# Mutations in an antibody Fv directed at a bacterial aspartyl protease

The target is a bacterial aspartyl protease: MDVRGTVSRRDGRGKAIRVRFLVDTGAVYSVLPRRVWHALGLRPERTAEFSLADGSSIGRGVSECRFTLAGMTATSPVVLGEADEGPLLGAVTLETLGLMVNPLNRKVYPMRLTLGALPA

The starting Fv, numbered sequentially along each chain, is: VH: QVQLVQSGAEVKKPGASVKVSCKASGYTFTSYPIHWVRQAPGQGLEWMGYINANNGKTKYAQNFQDRVTMTRDTSISTAYMELSRLRSDDTAVYYCARLRILGGRPTGFAYWGQGTTVTVSS VL: DIVMSQSPSSLSASVGDRVTITCKSSQSLYYSGYGRDLLAWYQQKPGKSPKLLIYWASSLQSGVPDRFSGSGSGTDFTLTISSLQPEDFATYYCQQLYGPYTFGQGTKLEIK

This is the structural model for those sequences.
């Protein structure tokens, strides 16, 4: 399941880049391919290890960028992918944008938010 | 382009040790573990273990637990596999390999070294 | 721990034939954390490193001809070559990616 949106720098510099994300609610963080985060001029702010099913891990840089999709915009953490990785939309970005995935039709839609509270 | 280039062929006697190197290029070395797989003549593929290239943590297949040591040198993007107390049935081609990750998930070993032939004979 | 059994151990076929190779695992390879069967297929020619053909049971690796396909789920998997070419003689291996990694014993495909 794919969803189209844009990513841009948090500081507003440069152009927004259009991205076709694979939606993956099982993933914690969204991933940008190397071409995209290089074009945005993102740099790793920290390094994180991500576990695989076999107990091994992979290391990745983590940064932040602005996501715009389904009429919603927010800044979210993002994993800086290697050249052979594709764009992934993860749970943290979906929740930060206030979006859910409908499992029956596999479309992204706004979630209801509690009045007077911010999503965590 | 991802490349894994291994050290050359080795001839060893029983009881000796061998250390095979695997130099990585074309990607960030510390971002992926390096796996080792061997293949005895006329036989199938046997996974030996991996090393986390960033922190040096290892996991070894049970058959090799007491004889294998995997290390790496991040300054030259190189992984090493050392097998001790060699026996004639350790004669094999030894490969290093790296996973391809797609959408945060492993697909398979998309990248392999050329192999290092180790012959153990008296 | 996971045992991978391939069938047949060897076979001969002619150019243009449809060939199937089966692989059975001792436990399900479906991993709900990824929503995938963690099963790969490799081709290996004499003196060469293995080449990844199929991942996640049915996904075609980049650069692999579309005459190769994978099917199956859970414990039973099949590699199919729809129209055999002379360059397809090789040994084929299945592999599980749960870890500790294990491979099938291999299937040697000979061209008549």
């Amino acid at each position: 399941m794919d969803v189209r949106g844009t990513v841009s720098r948090r500081d507003g510099r440069g152009k927004a880049i259009r991205v076709r994300f694979l939606v993956d609610t099982g993933a914690v963080y969204s991933v940008l391919p190397r071409r995209v985060w290089h074009a945005l001029g993102l740099r790793p702010e920290r390094t994180a290890e991500f576990s695989l099913a076999d107990g091994s891990s992979i290391g990745r840089g983590v940064s932040e960028c602005r996501f715009t999709l389904a009429g919603m915009t927010a800044t979210s953490p993002v994993v800086l992918g290697e050249a052979d990785e594709g764009p992934l939309l993860g749970a943290v970005t979906l929740e930060t944008l206030g979006l859910m995935v409908n499992p029956l039709n596999r479309k992204v839609y706004p979630m209801r938010l509690t009045l007077g509270a911010l999503p965590a | 382009q991802v490349q894994l280039v291994q050290s050359g062929a080795e001839v060893k006697k029983p009881g000796a040790s061998v250390k095979v190197s695997c130099k990585a290029s074309g990607y960030t070395f510390t971002s992926y573990p390096i796996h080792w797989v061997r293949q005895a003549p006329g036989q199938g593929l046997e996974w030996m273990g991996y090393i986390n290239a960033n922190n040096g943590k290892t996991k070894y297949a049970q058959n090799f637990q007491d004889r294998v040591t995997m290390t790496r040198d991040t300054s030259i993007s190189t992984a090493y596999m050392e097998l001790s107390r060699l026996r004639s049935d350790d004669t094999a081609v030894y490969y290093c390999a790296r996973l391809r990750i797609l959408g945060g998930r492993p697909t398979g070993f998309a990248y392999w070294g050329q192999g290092t032939t180790v012959t153990v004979s008296s | 721990d996971i045992v991978m059994s391939q069938s047949p151990s060897s076979l001969s076929a002619s150019v243009g034939d449809r060939v199937t190779i089966t692989c059975k695992s001792s436990q399900s390879l479906y991993y709900s954390g990824y929503g995938r069967d963690l099963l790969a297929w490799y081709q290996q020619k004499p003196g060469k490193s293995p080449k990844l053909l199929i991942y996640w049971a049915s996904s075609l690796q980049s650069g692999v001809p579309d005459r190769f396909s994978g099917s199956g789920s859970g414990t039973d998997f099949t590699l199919t070559i729809s129209s055999l070419q002379p360059e397809d003689f090789a040994t084929y291996y299945c592999q599980q990616l749960y870890g500790p990694y294990t491979f099938g014993q291999g299937t040697k495909l000979e061209i008549k």

All structures and binding changes described here are computational predictions, not experimental observations.

## Light-chain Y31L, Y34N and L38I

The first step combines light-chain Y31L, Y34N and L38I in CDR-L1, and predicted binding is reduced. Both tyrosines originally rest against target Ala53, with Tyr34 also hydrogen-bonding to its backbone. Leu31 only grazes that alanine, Asn34 has no stable contact, and position 38 stays peripheral. Losing this aromatic cover may explain the decline, although heavy-chain Thr28 and Ser31 also lose hydrogen bonds. The starting Fv remains the parent sequence, the best design so far.

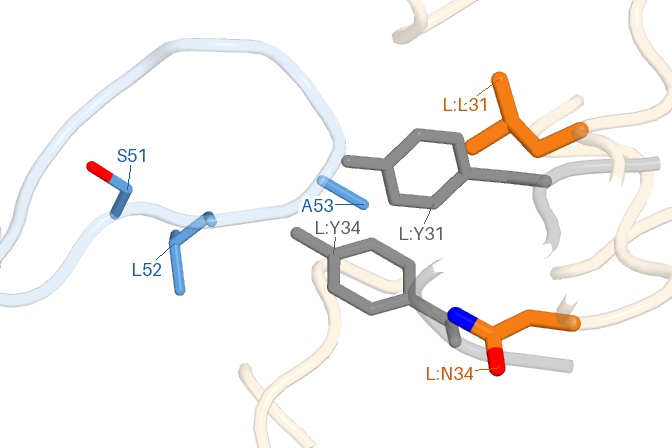
Light-chain Y34N and Y31L near target Ser51, Leu52 and Ala53, with old side chains gray, new ones orange and target residues blue. In every panel, a dashed line is a polar contact in that particular model; a bond that most other predictions lack is treated as absent in the text.

## Heavy-chain L99M and light-chain Y98K

With heavy-chain L99M in CDR-H3 and light-chain Y98K in CDR-L3, predicted binding is essentially unchanged. The methionine loses the leucine's faint contact with target Leu52, while the lysine, like the tyrosine, merely brushes target Ala53 and Asp54. Neither original side chain appears to contribute much, and neither mutation is kept.

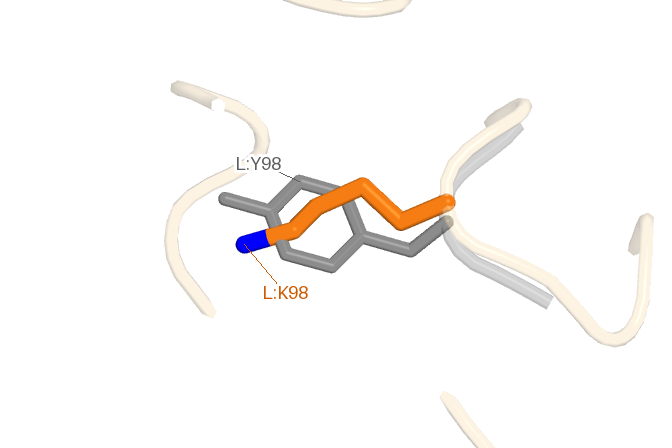
Light-chain Y98K, with no target residue close enough to draw.

## Heavy-chain Y32E and R105K

Heavy-chain Y32E and R105K leave predicted binding about the same. In CDR-H1, Tyr32 hydrogen-bonds to target Arg60 and Asp84 and lies against Arg60 and Glu82. Glutamate trades these contacts for a salt bridge to Arg60. In CDR-H3, Lys105 preserves the arginine's salt bridge to target Asp24. Charge pairing plausibly makes both mutations tolerable, but the parent sequence stands.

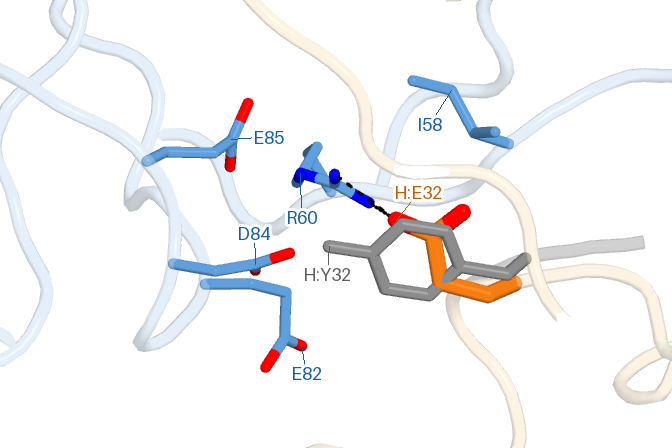
Heavy-chain Y32E beside target Arg60, Glu82 and Asp84.

## Heavy-chain S31R and R100M

After heavy-chain S31R and R100M, predicted binding is effectively unchanged. Arg31 retains the backbone-to-backbone bond with target Gly59, packs against Gly59 and Arg60, and replaces the serine's hydrogen bond to target Glu82 with a salt bridge. Other lost hydrogen bonds may offset these gains. Either residue at heavy-chain position 100 only skims target Asp84. Both mutations are dropped.

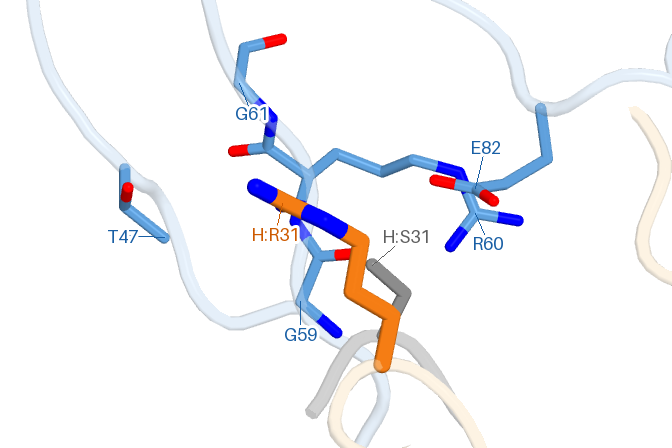
Heavy-chain S31R beside target Gly59, Arg60 and Glu82.

## Heavy-chain Y32R and P106V

Pairing heavy-chain Y32R with P106V reduces predicted binding. The variant cannot be placed reliably on the target, so contacts cannot explain the result. An arginine replacing Tyr32 might be repelled by target Arg60, and removing Pro106, which lightly touches target Leu52, might alter the shape of CDR-H3. The parent sequence is retained.

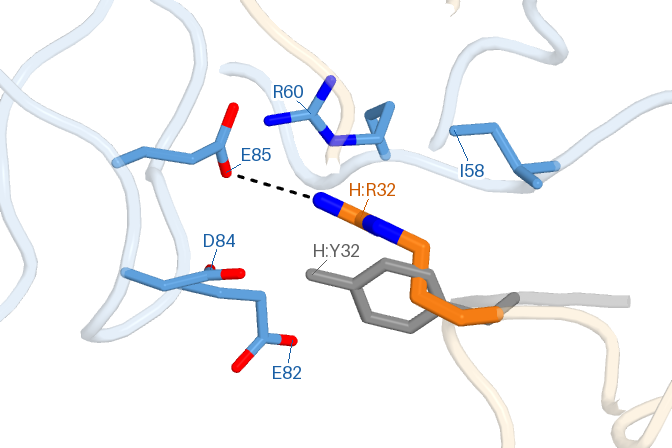
Heavy-chain Y32R with target Arg60, Glu82 and Asp84.

## Heavy-chain R98L and light-chain Y31D

When heavy-chain R98L accompanies light-chain Y31D, predicted binding is reduced. The arginine's salt bridge to target Asp84 disappears, as does the tyrosine's packing on target Ala53, and neither replacement finds a lasting partner. Both mutations also make the Fv more negative, which may suit these acidic surroundings poorly. Neither is carried forward.

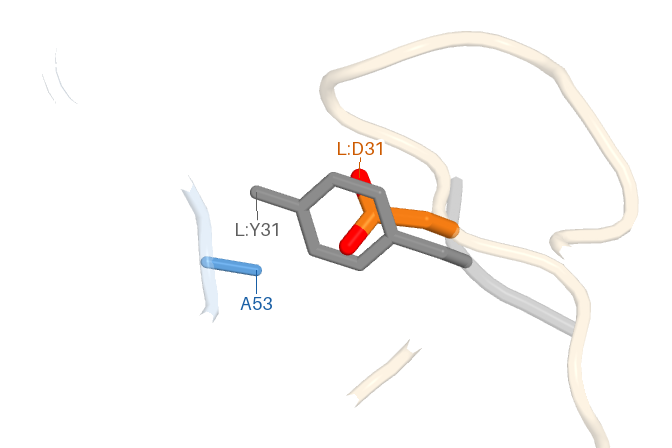
Light-chain Y31D near target Ala53.

## Heavy-chain Y32N and light-chain Y31H

Heavy-chain Y32N with light-chain Y31H improves predicted binding. The small, polar asparagine keeps only a hydrogen bond to target Arg60, and the histidine touches target Ala53 less than tyrosine does. The gains appear elsewhere: heavy-chain Pro33, Leu102 and Tyr111 now pack against target Ser57, Leu88 and Asp84, respectively. Smaller side chains may let the loops settle differently. This variant becomes the parent sequence.

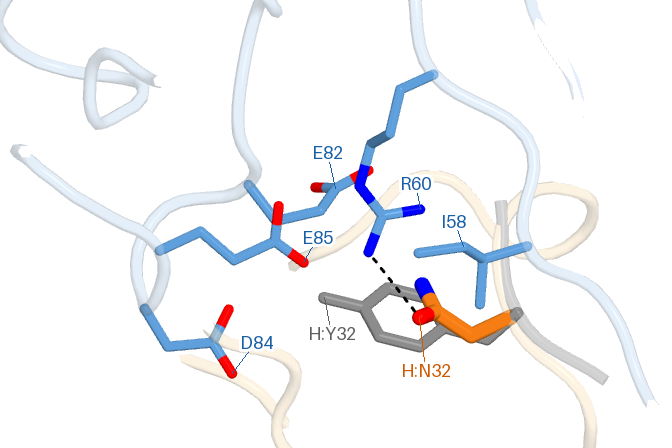
Heavy-chain Y32N among target Ile58, Arg60, Glu82 and Asp84.

## Heavy-chain Y50R and L102F, and light-chain Y98F

This step introduces heavy-chain Y50R and L102F with light-chain Y98F, and predicted binding is improved. In CDR-H2, Arg50 still lies against target Ser56 but exchanges hydrogen bonds to the Gly55 and Ser56 backbones for a salt bridge and a backbone hydrogen bond with target Asp54. In CDR-H3, Phe102 extends the leucine's contact with target Leu88 to Asp84, Glu85 and Gly86. Light-chain position 98 stays marginal. Charge pairing and broader packing are likely contributors, though neither is isolated. All three mutations enter the parent sequence.

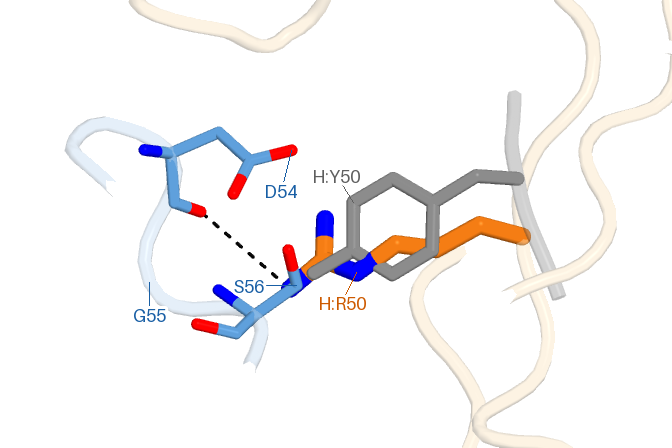
Heavy-chain Y50R beside target Asp54, Gly55 and Ser56.

## Heavy-chain P33A and G104L

Heavy-chain P33A and G104L produce no clear change in predicted binding. Ala33 gives up the proline's slight contact with target Ser56 through Ile58. Leu104 reaches target Tyr29, Phe50 and Val79, whereas the glycine hardly engages the target. The contacts do not explain why this added hydrophobic packing brings no net benefit, and the pair is set aside.

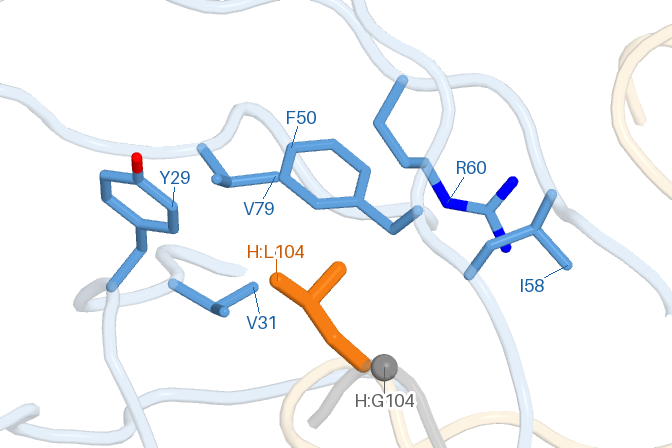
Heavy-chain G104L near target Tyr29, Phe50 and Val79.

## Heavy-chain N32Y, R50Y and F102Q

Combining the heavy-chain reversions N32Y and R50Y with F102Q greatly reduces predicted binding. Tyr32 engages target Arg60 and Glu82 more closely than the asparagine does. However, Tyr50 cannot form the salt bridge to target Asp54, and Gln102 replaces broad aromatic packing with a hydrogen bond to the backbone of target Gly86. Heavy-chain Arg98 and Arg100 also lose salt bridges. These losses probably outweigh the gains, and the parent sequence is kept.

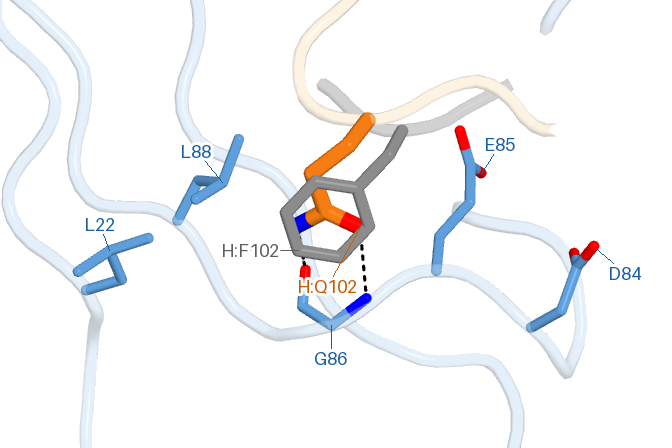
Heavy-chain F102Q near target Leu22, Gly86 and Leu88.

## Heavy-chain P33N and P106E

With heavy-chain P33N and P106E, predicted binding is improved. Both prolines make only glancing contacts. In their place, Asn33 hydrogen-bonds to target Ser56, while Glu106 lies against target Leu52 and hydrogen-bonds to the Ala53 backbone. Light-chain Phe98 also closes onto that alanine. Side-chain hydrogen bonds, which proline cannot offer, may account for the gain. Both mutations join the parent sequence.

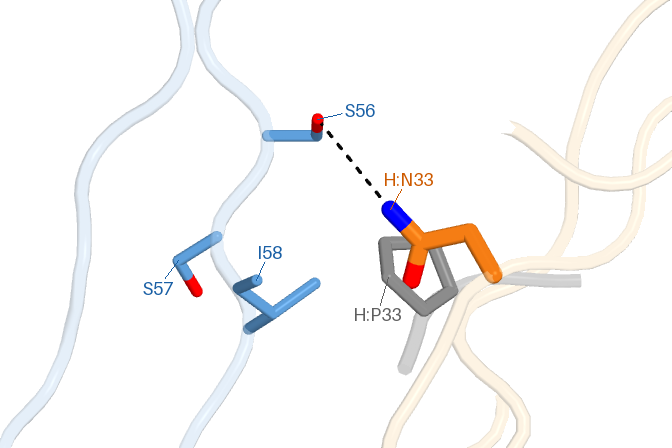
Heavy-chain P33N beside target Ser56, Ser57 and Ile58.

## Light-chain L97Q and F98R

Light-chain L97Q and F98R together reduce predicted binding. The leucine's faint contacts and the phenylalanine's packing on target Ala53 vanish, and neither polar replacement engages steadily. Nearby, light-chain Tyr101 loses its hydrogen bond and packing with target Asp54, suggesting a wider disturbance of CDR-L3. The mutations are discarded.

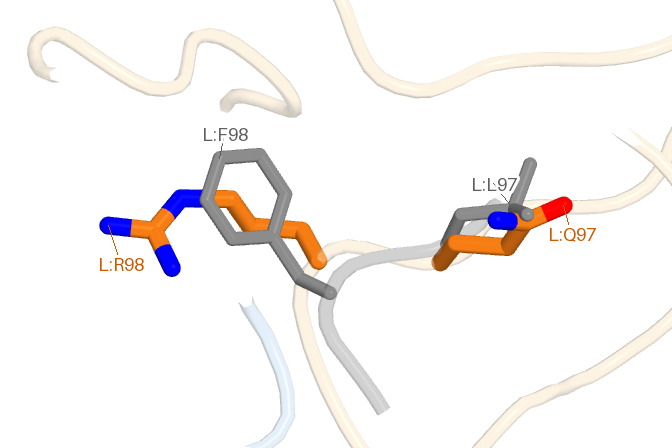
Light-chain F98R and L97Q, with the old binder overlaid on the new pose and no target residue close enough to draw.

## Heavy-chain N33P and E106L

After heavy-chain N33P and E106L, predicted binding is sharply reduced. Restoring Pro33 removes the hydrogen bond to target Ser56. Leu106 packs against target Leu52 and Asp54, but its side chain cannot bond to the Ala53 backbone. Nonpolar contact seems a poor substitute for this pair of hydrogen bonds, and the parent sequence stands.

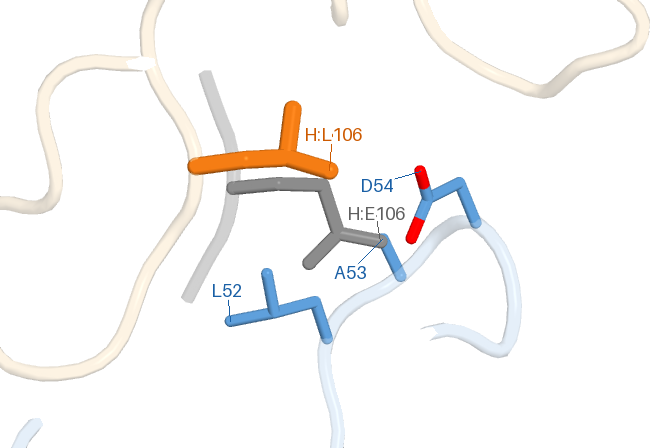
Heavy-chain E106L beside target Leu52, Ala53 and Asp54.

## Heavy-chain R105Y and E106K

Heavy-chain R105Y with E106K reduces predicted binding by a large margin. Tyr105 stays in contact with target Gly26 and Ala27 but forfeits the salt bridge to Asp24. Lys106 leaves target Leu52 and Ala53 to pair with Asp54, which loses its bridge to heavy-chain Arg50. The new charge pair thus appears to displace an existing one. Neither mutation is kept.

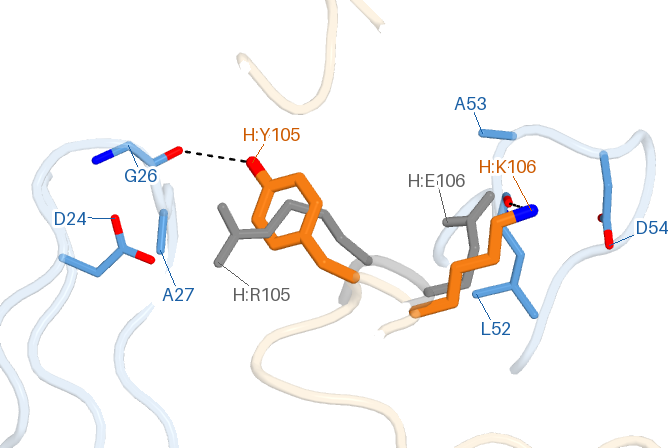
Heavy-chain R105Y and E106K with target Asp24, Gly26, Ala27 and Leu52 through Asp54.

## The resulting design

The best design carries heavy-chain Y32N, P33N, Y50R, L102F and P106E with light-chain Y31H and Y98F. Its predicted binding is greatly improved over the start, and its interface is modelled with confidence.

Its sequence is: VH: QVQLVQSGAEVKKPGASVKVSCKASGYTFTSNNIHWVRQAPGQGLEWMGRINANNGKTKYAQNFQDRVTMTRDTSISTAYMELSRLRSDDTAVYYCARLRIFGGRETGFAYWGQGTTVTVSS VL: DIVMSQSPSSLSASVGDRVTITCKSSQSLYHSGYGRDLLAWYQQKPGKSPKLLIYWASSLQSGVPDRFSGSGSGTDFTLTISSLQPEDFATYYCQQLFGPYTFGQGTKLEIK

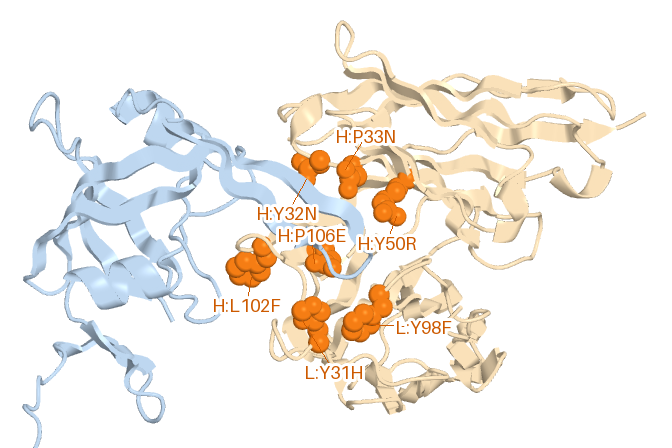
The final complex, with the target pale blue, the binder pale orange and side chains that differ from the start as orange spheres.

The predictions favor positive side chains opposite the target's aspartates: heavy-chain Arg50 at Asp54, Arg98 at Asp84, and Arg105, or possibly lysine, at Asp24. They also favor hydrogen-bonding residues, with heavy-chain Thr28 and Ser31 at target Glu82, Asn32 at Arg60, Asn33 at Ser56, and Glu106 at the Ala53 backbone. Hydrophobic and aromatic groups complete the modelled interface. Heavy-chain Ile101 covers target Ile58, heavy-chain Phe102 meets target Leu22 and Leu88, and light-chain Phe98 and Tyr101 rest on target Ala53 and Asp54.

The predictions disfavor designs that remove those salt bridges, strip the aromatic residues around target Ala53, or give the heavy chain arginine at 32, glutamine at 102, or valine, leucine or lysine at 106. Because every step changes several residues, these preferences are inferred from combinations of mutations.